Q: The target is 26S proteasome non-ATPase regulatory subunit 7.

Target sequence: MPELAVQKVVVHPLVLLSVVDHFNRIGKVGNQKRVVGVLLGSWQKKVLDVSNSFAVPFDEDDKDDSVWFLDHDYLENMYGMFKKVNARERIVGWYHTGPKLHKNDIAINELMKRYCPNSVLVIIDVKPKDLGLPTEAYISVEEVHDDGTPTSKTFEHVTSEIGAEEAEEVGVEHLLRARVKWLEEEPQM

Starting binder: DDDEEEDELYLHNLIVFTLAAISSDSEDAEEVLEEIERILDEYEEVSPEDRVDYLADEIRELARRYMPDLLEQFDEYMRNFRRRRRRRR

Predicted complex (target, then binder):
């Protein structure tokens, strides 16, 4: 079994709620397509703690998989703002709302490696049927071919779970609860 | 649609940044959370053409009151947002 650079990804509840809000807000005014953004966090050995996120303008062509755009100037400016609030948070990867891996995701992940060499992709389920695990995490690895074919990149699944640090749980959990109705309580009329 | 999507993305990130900024002080956090909830409730009643300016003005006042040393970042964010909206001509 190859040893991955990341053994586990811990996603804070704030990240889930923010991504759901991102998806729903865009869906109110446009097509219900996937949304994309940046993950912020820190490492403790091979455990990645994903503590925050922000949205990034993203566009792609439905008919041509080679045509996509991620606004990296916006990303860099936004990252500059977040670093002033919490210098310990770094770009650790990116998210989208899937619901599945997309053909373009390897190329997008290579762009994200400019900001984090061990960039992690987290796919966040914004329409959960139950309260199960809403995240799927991936890291790219090189696939070696014995027949002389050039090496290629593919995604390997990484264990993910939901969690938070105690200090953040006190303050941030109150905020998450005020906004949590997007996920847990959706009364049907 | 594309113009409205970009506006909503900028507004989403304004809120997310505001939340990140308040997380260092739990006593102010409750007051700021109450204000954000009020602002978002009123936002739903504002006409679509005025929503960007409404939210921007309310969040800026919140930042001035509770996080004044970040006000330049809020103002630069809004300048970039307005500059980008003008280019969508």
């Amino acid at each position: 079994m190859p040893e991955l650079a990341v053994q586990k990804v811990v996603v804070h509840p704030l990240v889930l709620l923010s991504v759901v809000d991102h998806f729903n807000r865009i869906g109110k005014v446009g097509n219900q397509k996937r949304v994309v953004g940046v993950l912020l966090g820190s490492w403790q050995k091979k455990v990645l703690d994903v503590s925050n996120s922000f949205a990034v303008p993203f566009d792609e062509d439905d008919k041509d998989d080679s045509v996509w755009f991620l606004d990296h100037d916006y990303l860099e400016n936004m990252y500059g703002m977040f670093k002033k609030v919490n210098a310990r948070e770094r770009i650790v990867g990116w998210y989208h709302t899937g619901p599945k891996l997309h053909k373009n995701d390897i190329a997008i992940n290579e762009l994200m490696k400019r900001y984090c060499p061990n960039s992690v992709l987290v796919i966040i389920d914004v329409k959960p049927k139950d309260l199960g695990l809403p995240t799927e995490a991936y890291i790219s690895v090189e696939e070696v071919h014995d027949d002389g074919t050039p090496t290629s990149k593919t995604f390997e699944h990484v264990t993910s779970e939901i969690g938070a640090e105690e200090a953040e749980e006190v303050g941030v959990e109150h905020l998450l609860r005020a906004r949590v109705k997007w996920l847990e309580e959706e009364p049907q009329m | 649609d594309d113009d409205e999507e970009e506006d909503e993305l900028y507004l989403h990130n304004l809120i997310v940044f505001t939340l990140a900024a308040i997380s260092s002080d739990s006593e102010d956090a409750e007051e700021v959370l109450e204000e954000i909830e009020r602002i978002l409730d009123e936002y739903e009643e504002v006409s679509p053409e005025d929503r960007v300016d409404y939210l921007a003005d309310e969040i800026r006042e919140l930042a001035r009151r509770y996080m004044p040393d970040l006000l330049e970042q809020f103002d630069e964010y809004m300048r970039n947002f307005r500059r980008r909206r003008r280019r969508r001509r």

A: All structures and binding outcomes here are computational estimates, and none has been measured.

Q: Consider Phe17Leu in the binder's first helix. Does it raise, lower or preserve predicted binding?

A: It lowers it sharply. Phe17 lies against a hydrophobic patch formed by the target's Met81, Phe82 and Val85. Leucine keeps Met81 and Phe82 but misses Val85, and the binder's Glu5 and His12 lose polar links to the target. The patch probably needs the breadth of an aromatic ring. The starting design remains the running best.

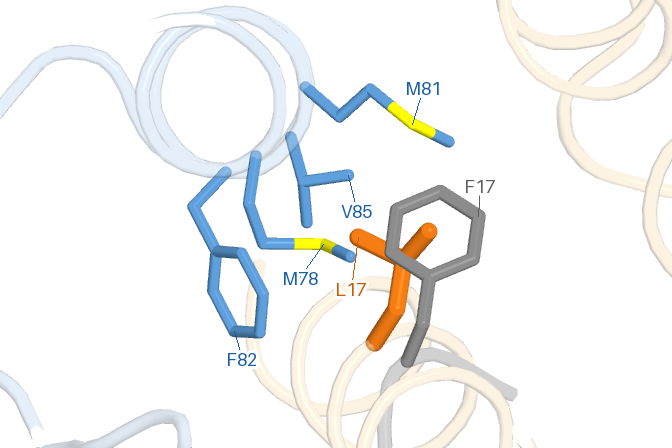
Phe17Leu beside the target's Met81, Phe82 and Val85, with the old side chain gray, the new one orange and target residues blue. Only one of the repeated predictions is pictured each time, with dashes for its possible hydrogen bonds; some don't hold up in repeat predictions, and the text doesn't count them.

Q: What's the verdict on Glu8Arg, in the same helix?

A: Unfavourable, with much weaker predicted binding. Glu8 forms a salt bridge with the target's Arg25 and touches Val29. The variant cannot be placed reliably, so its contacts are unknown, but swapping an attraction for two neighbouring positive charges is a likely cause.

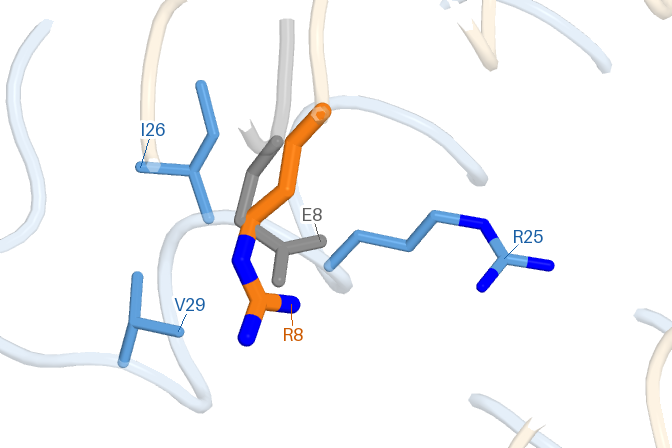
Glu8Arg with the target's Arg25, Ile26 and Val29.

Q: Does Ala20Met, also in the first helix, weaken or strengthen binding?

A: It weakens it greatly in the prediction. The small Ala20 sits against the target's Phe82, whereas methionine reaches toward Leu14 and Asn52 and gives up that contact. A close fit seems to matter more here than extra hydrophobic surface.

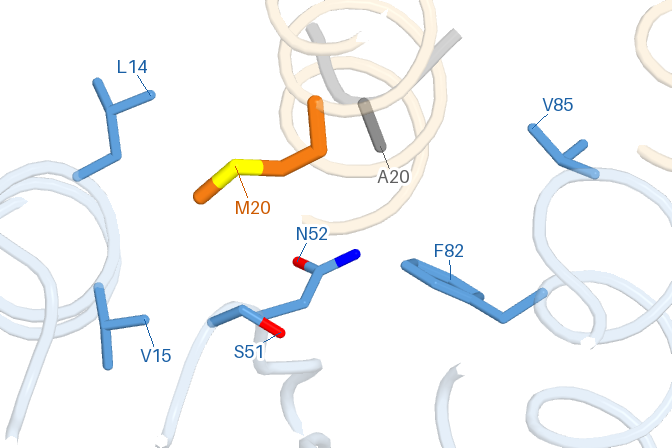
Ala20Met with the target's Leu14, Asn52 and Phe82.

Q: Does the Leu40His variant, altered in the second helix, show enhanced affinity over the running best?

A: No, predicted affinity is greatly diminished. Leu40 has no consistent target contact in this design, and histidine only grazes the target's Asp21, Arg25 and Lys181. The binder's Ala20 also loses the target's Phe82. The bulky polar ring may disturb how the helices sit, but the contacts don't settle the cause.

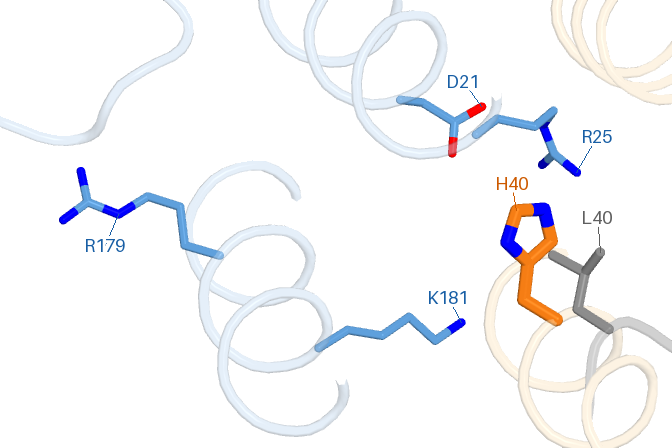
Leu40His with the target's Asp21, Arg25 and Lys181.

Q: Consider Asp25His+Asn80Phe, in the first and fourth helices. Is predicted binding raised, lowered or preserved?

A: Raised, and this becomes the running best. Asn80 only brushes the target's Asn77, while phenylalanine settles against Tyr74, Asn77, Met78 and Met81, covering a largely hydrophobic surface. Position 25 has no lasting target contact before or after. Elsewhere, the binder's Ser24 gains a hydrogen bond to the backbone of the target's Val85. Phe80 looks the likelier contributor, but neither change is tried alone, and both carry forward.

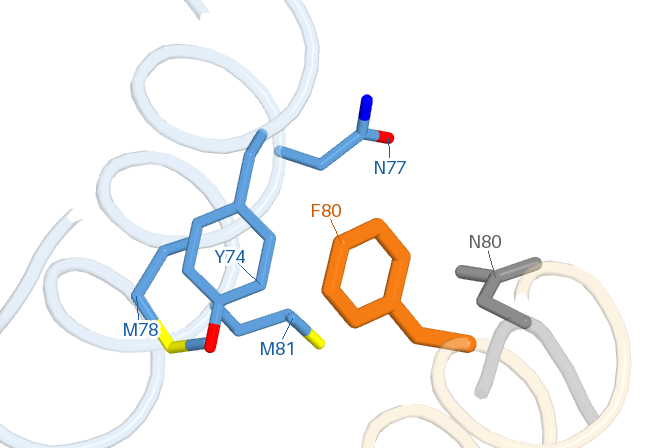
Asn80Phe with the target's Tyr74, Asn77, Met78 and Met81.

Q: What's the verdict on Leu70Arg, in the fourth helix?

A: Neutral, with predicted binding about unchanged. Leu70 touches the target's Val85. Arginine keeps that contact and adds hydrogen bonds to the backbone of Lys84 and Val85. Such bonds may only repay the cost of displacing water and ordering a flexible side chain. Leu70 stays.

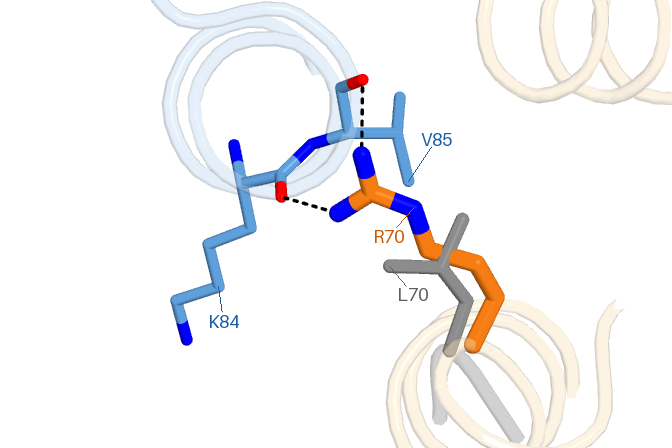
Leu70Arg with the target's Lys84 and Val85.

Q: Does Ala20Pro weaken or strengthen binding?

A: It is predicted to weaken it greatly. Proline loses alanine's contact with the target's Phe82 and only skims Leu14 and Val172, while the binder's Ala21 and Ser24 let go of the target's Val85. Lacking a backbone amide hydrogen, proline probably distorts the helix. Like methionine, it fails to reproduce alanine's fit.

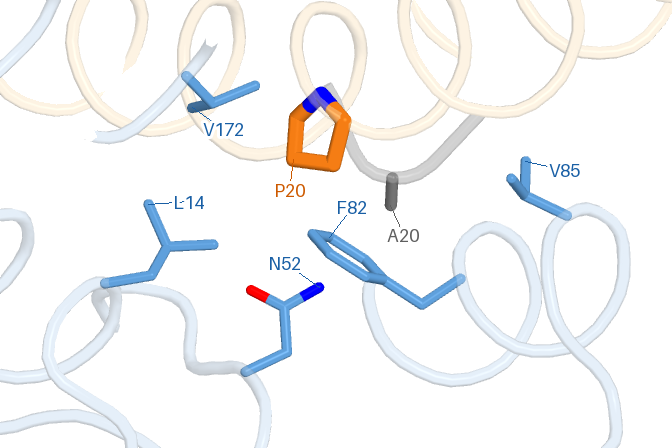
Ala20Pro with the target's Leu14, Phe82 and Val172.

Q: Does Glu44Tyr+Arg84Gln, in the second and fourth helices, enhance affinity over the running best?

A: No, predicted affinity is comparable. Glu44 gives up a salt bridge with the target's Arg179, while the tyrosine hydrogen bonds to Trp182 and rests against it, Glu185 and Glu186. Arg84 loses its salt bridge with the target's Asp71, and glutamine keeps only a faint contact with Tyr74. Gains and losses may cancel, and neither change is kept.

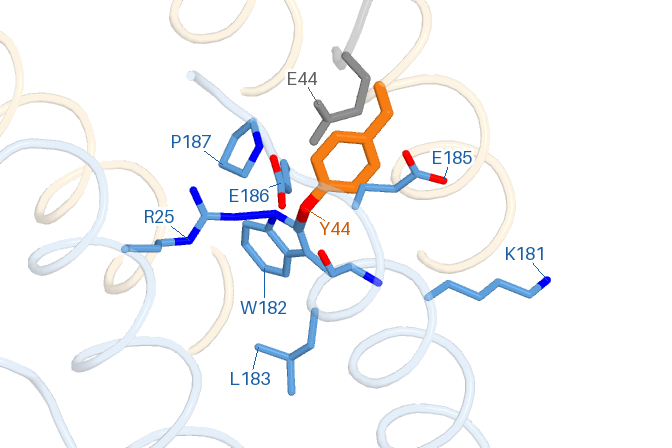
Glu44Tyr with the target's Trp182, Glu185 and Glu186.

Q: Consider Leu33Phe+Leu40Asn, both in the second helix. What happens to predicted binding?

A: It is preserved. Leu33 touches the target's Gly171 and Val172, and phenylalanine trades Val172 for His174 and Leu175. Leu40, which in the running best meets the target's Leu175 and Arg179, gives way to an asparagine that hydrogen bonds to Trp182 and the backbone of Ala178. Polarity alone therefore seems unlikely to explain the earlier histidine result, though the surrounding design differs. Both leucines stay.

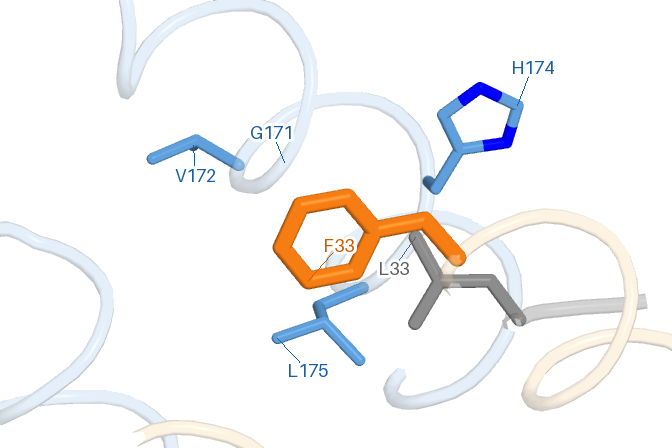
Leu33Phe with the target's Gly171, Val172, His174 and Leu175.

Q: What's the verdict on Glu5Asn+Leu70Tyr, in the first and fourth helices?

A: Neutral, with little predicted difference. Asn5 still touches the target's Ile26 but lacks glutamate's salt bridge with Lys33 and hydrogen bond to Asn31. Tyr70 keeps leucine's contact with the target's Val85 and adds a hydrogen bond to its backbone. Either Glu5's polar links matter little or tyrosine makes up for them. The running best stands.

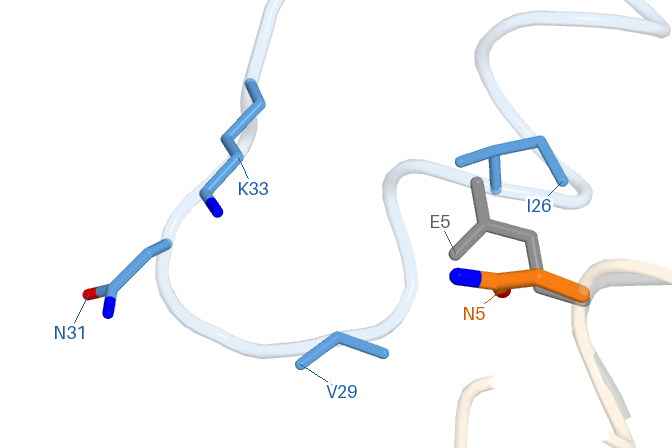
Glu5Asn with the target's Ile26, Asn31 and Lys33.

Q: Does Glu8Pro+Phe17Leu weaken or strengthen binding?

A: It weakens predicted binding severely, and no dependable bound arrangement emerges. Proline removes the charge that pairs with the target's Arg25 and may bend the helix, while leucine replaces the ring that covers Met81, Phe82 and Val85. Phe17Leu alone is already costly in the starting design, so proline's share is unclear.

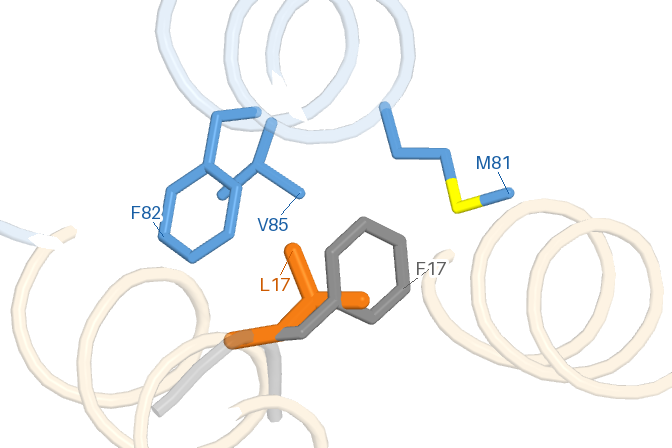
Phe17Leu with the target's Met81, Phe82 and Val85.

Q: Does Phe17Ala+Leu70Val show enhanced affinity over the running best?

A: No, predicted affinity is far lower, and the binder's placement is uncertain. Both original residues touch the target's Val85, and Phe17 also covers Met81 and Phe82. Since position 70 accepts arginine and tyrosine, losing the ring at 17 is the likelier cause, although the shorter valine may contribute.

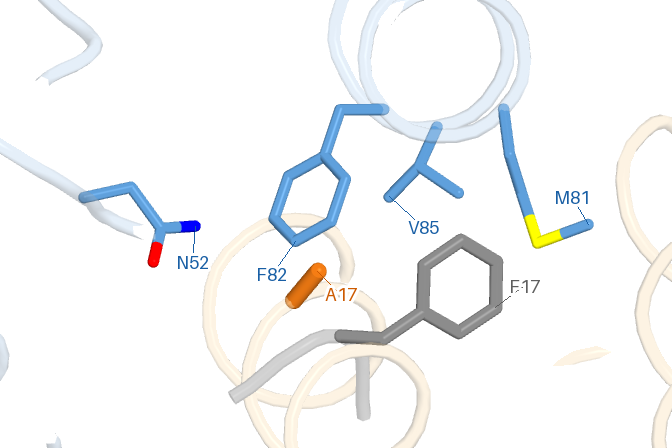
Phe17Ala with the target's Met81, Phe82 and Val85.

Q: Consider Glu8Lys+Leu19Phe, both in the first helix. Does the pair raise, lower or preserve predicted binding?

A: It lowers it. Lys8 still lies against the target's Arg25, but like charges replace the salt bridge. Position 19 shifts from the target's Val172 to Leu14 and Leu175, and the binder's Leu33 loses Val172 too. The two effects can't be separated, yet every variant lacking Glu8 fares worse, which suggests its negative charge matters.

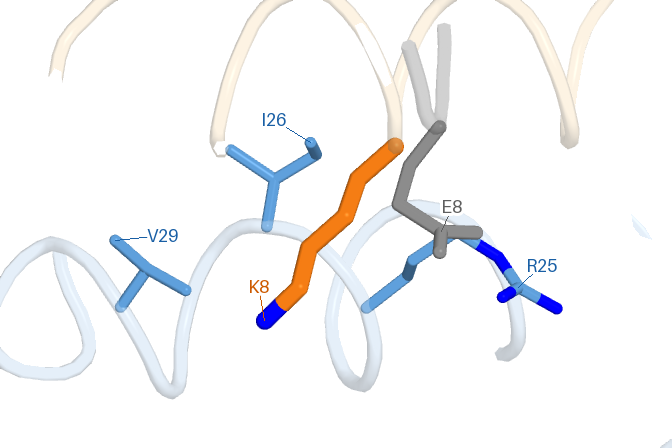
Glu8Lys with the target's Arg25, Ile26 and Val29.

Q: What's the verdict on His12Arg+Ser24Gly, again in the first helix?

A: Unfavourable, with much weaker predicted binding and no trustworthy model of the complex. His12 nestles against the target's Ser18, Asp21 and His22, hydrogen bonding to Ser18 and Asp21. Ser24 hydrogen bonds to the backbone of the target's Val85. Arginine may be too long for histidine's niche, and glycine both removes a hydroxyl and tends to loosen helices. Either could be responsible.

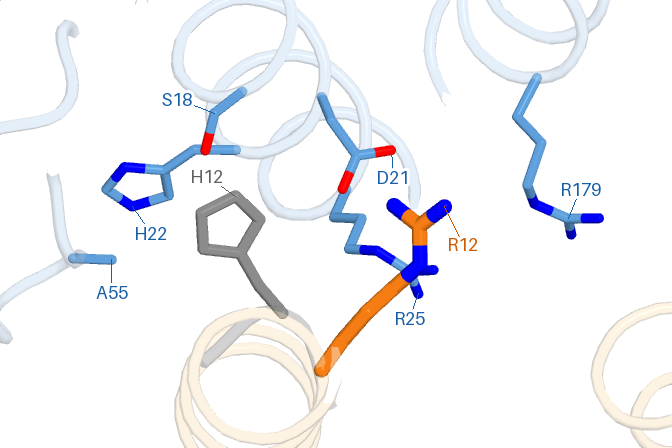
His12Arg, with the variant laid onto the earlier design's pose, beside the target's Ser18, Asp21 and His22.

Q: Does Tyr77Phe, in the fourth helix, weaken or strengthen binding?

A: It strengthens predicted binding and becomes the running best. Both rings lie against the target's Met78 and Met81. Tyr77 hydrogen bonds to the target's Tyr74 in the starting design, but no longer does in the design carrying Phe80, so removing the hydroxyl may spare the cost of burying an unpaired polar group. The binder also gains a hydrogen bond from Tyr43 to the target's Arg25, and a contact from Ser24 to Asn86.

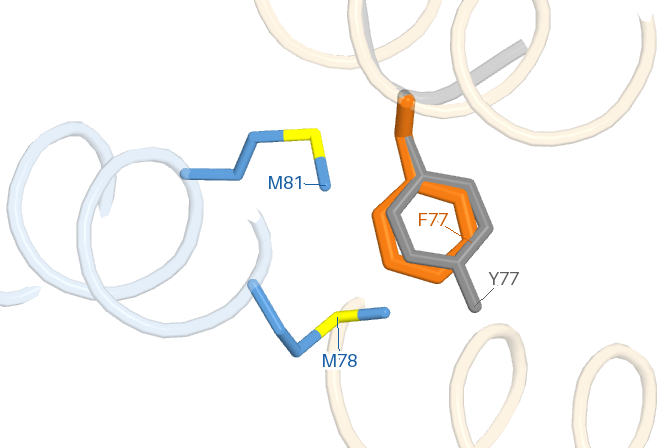
Tyr77Phe with the target's Met78 and Met81.

Q: Which design is best overall?

A: The one carrying Asp25His+Tyr77Phe+Asn80Phe. It is predicted to bind far better than the starting design, with a confidently modelled interface.

Its sequence: DDDEEEDELYLHNLIVFTLAAISSHSEDAEEVLEEIERILDEYEEVSPEDRVDYLADEIRELARRYMPDLLEQFDEFMRFFRRRRRRRR

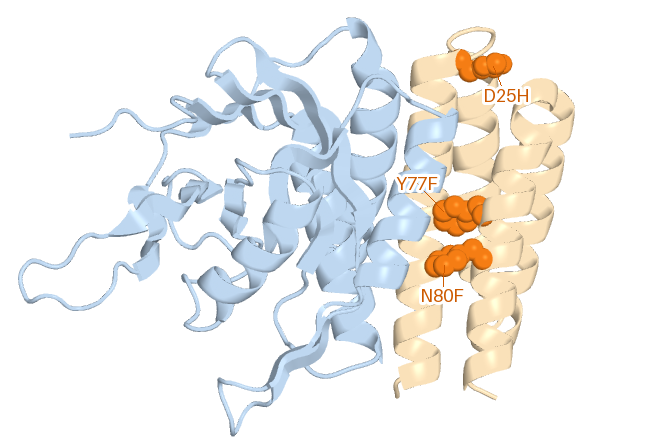
The whole final complex, with the target pale blue, the binder pale orange and the side chains that differ from the start as orange spheres.

Q: What does this target want from a binder?

A: The predictions favour aromatic cover for the hydrophobic surface formed by the target's Tyr74, Met78, Met81, Phe82 and Val85. The binder supplies it with phenylalanines at 17, 77 and 80, though Phe80's benefit is seen only alongside His25. Position 20 does best as a small, helix-friendly alanine against the target's Phe82.

Along the first helix, they favour matched polar partners: a negative Glu8 for the target's Arg25 and, on evidence from one paired change, His12 for Asp21 and Ser24 for the Val85 backbone. The binder's Asn13, never varied, adds hydrogen bonds to the target's Tyr74 and Ala55 backbone.

Binder positions 5, 33, 44, 70 and 84 appear more forgiving, mostly judging from paired changes, and extra hydrogen bonds at 44 or 70 bring no clear gain. The predictions argue against a smaller side chain at 17, positive charge at 8, bulk at 20, histidine at 40 and proline within the first helix.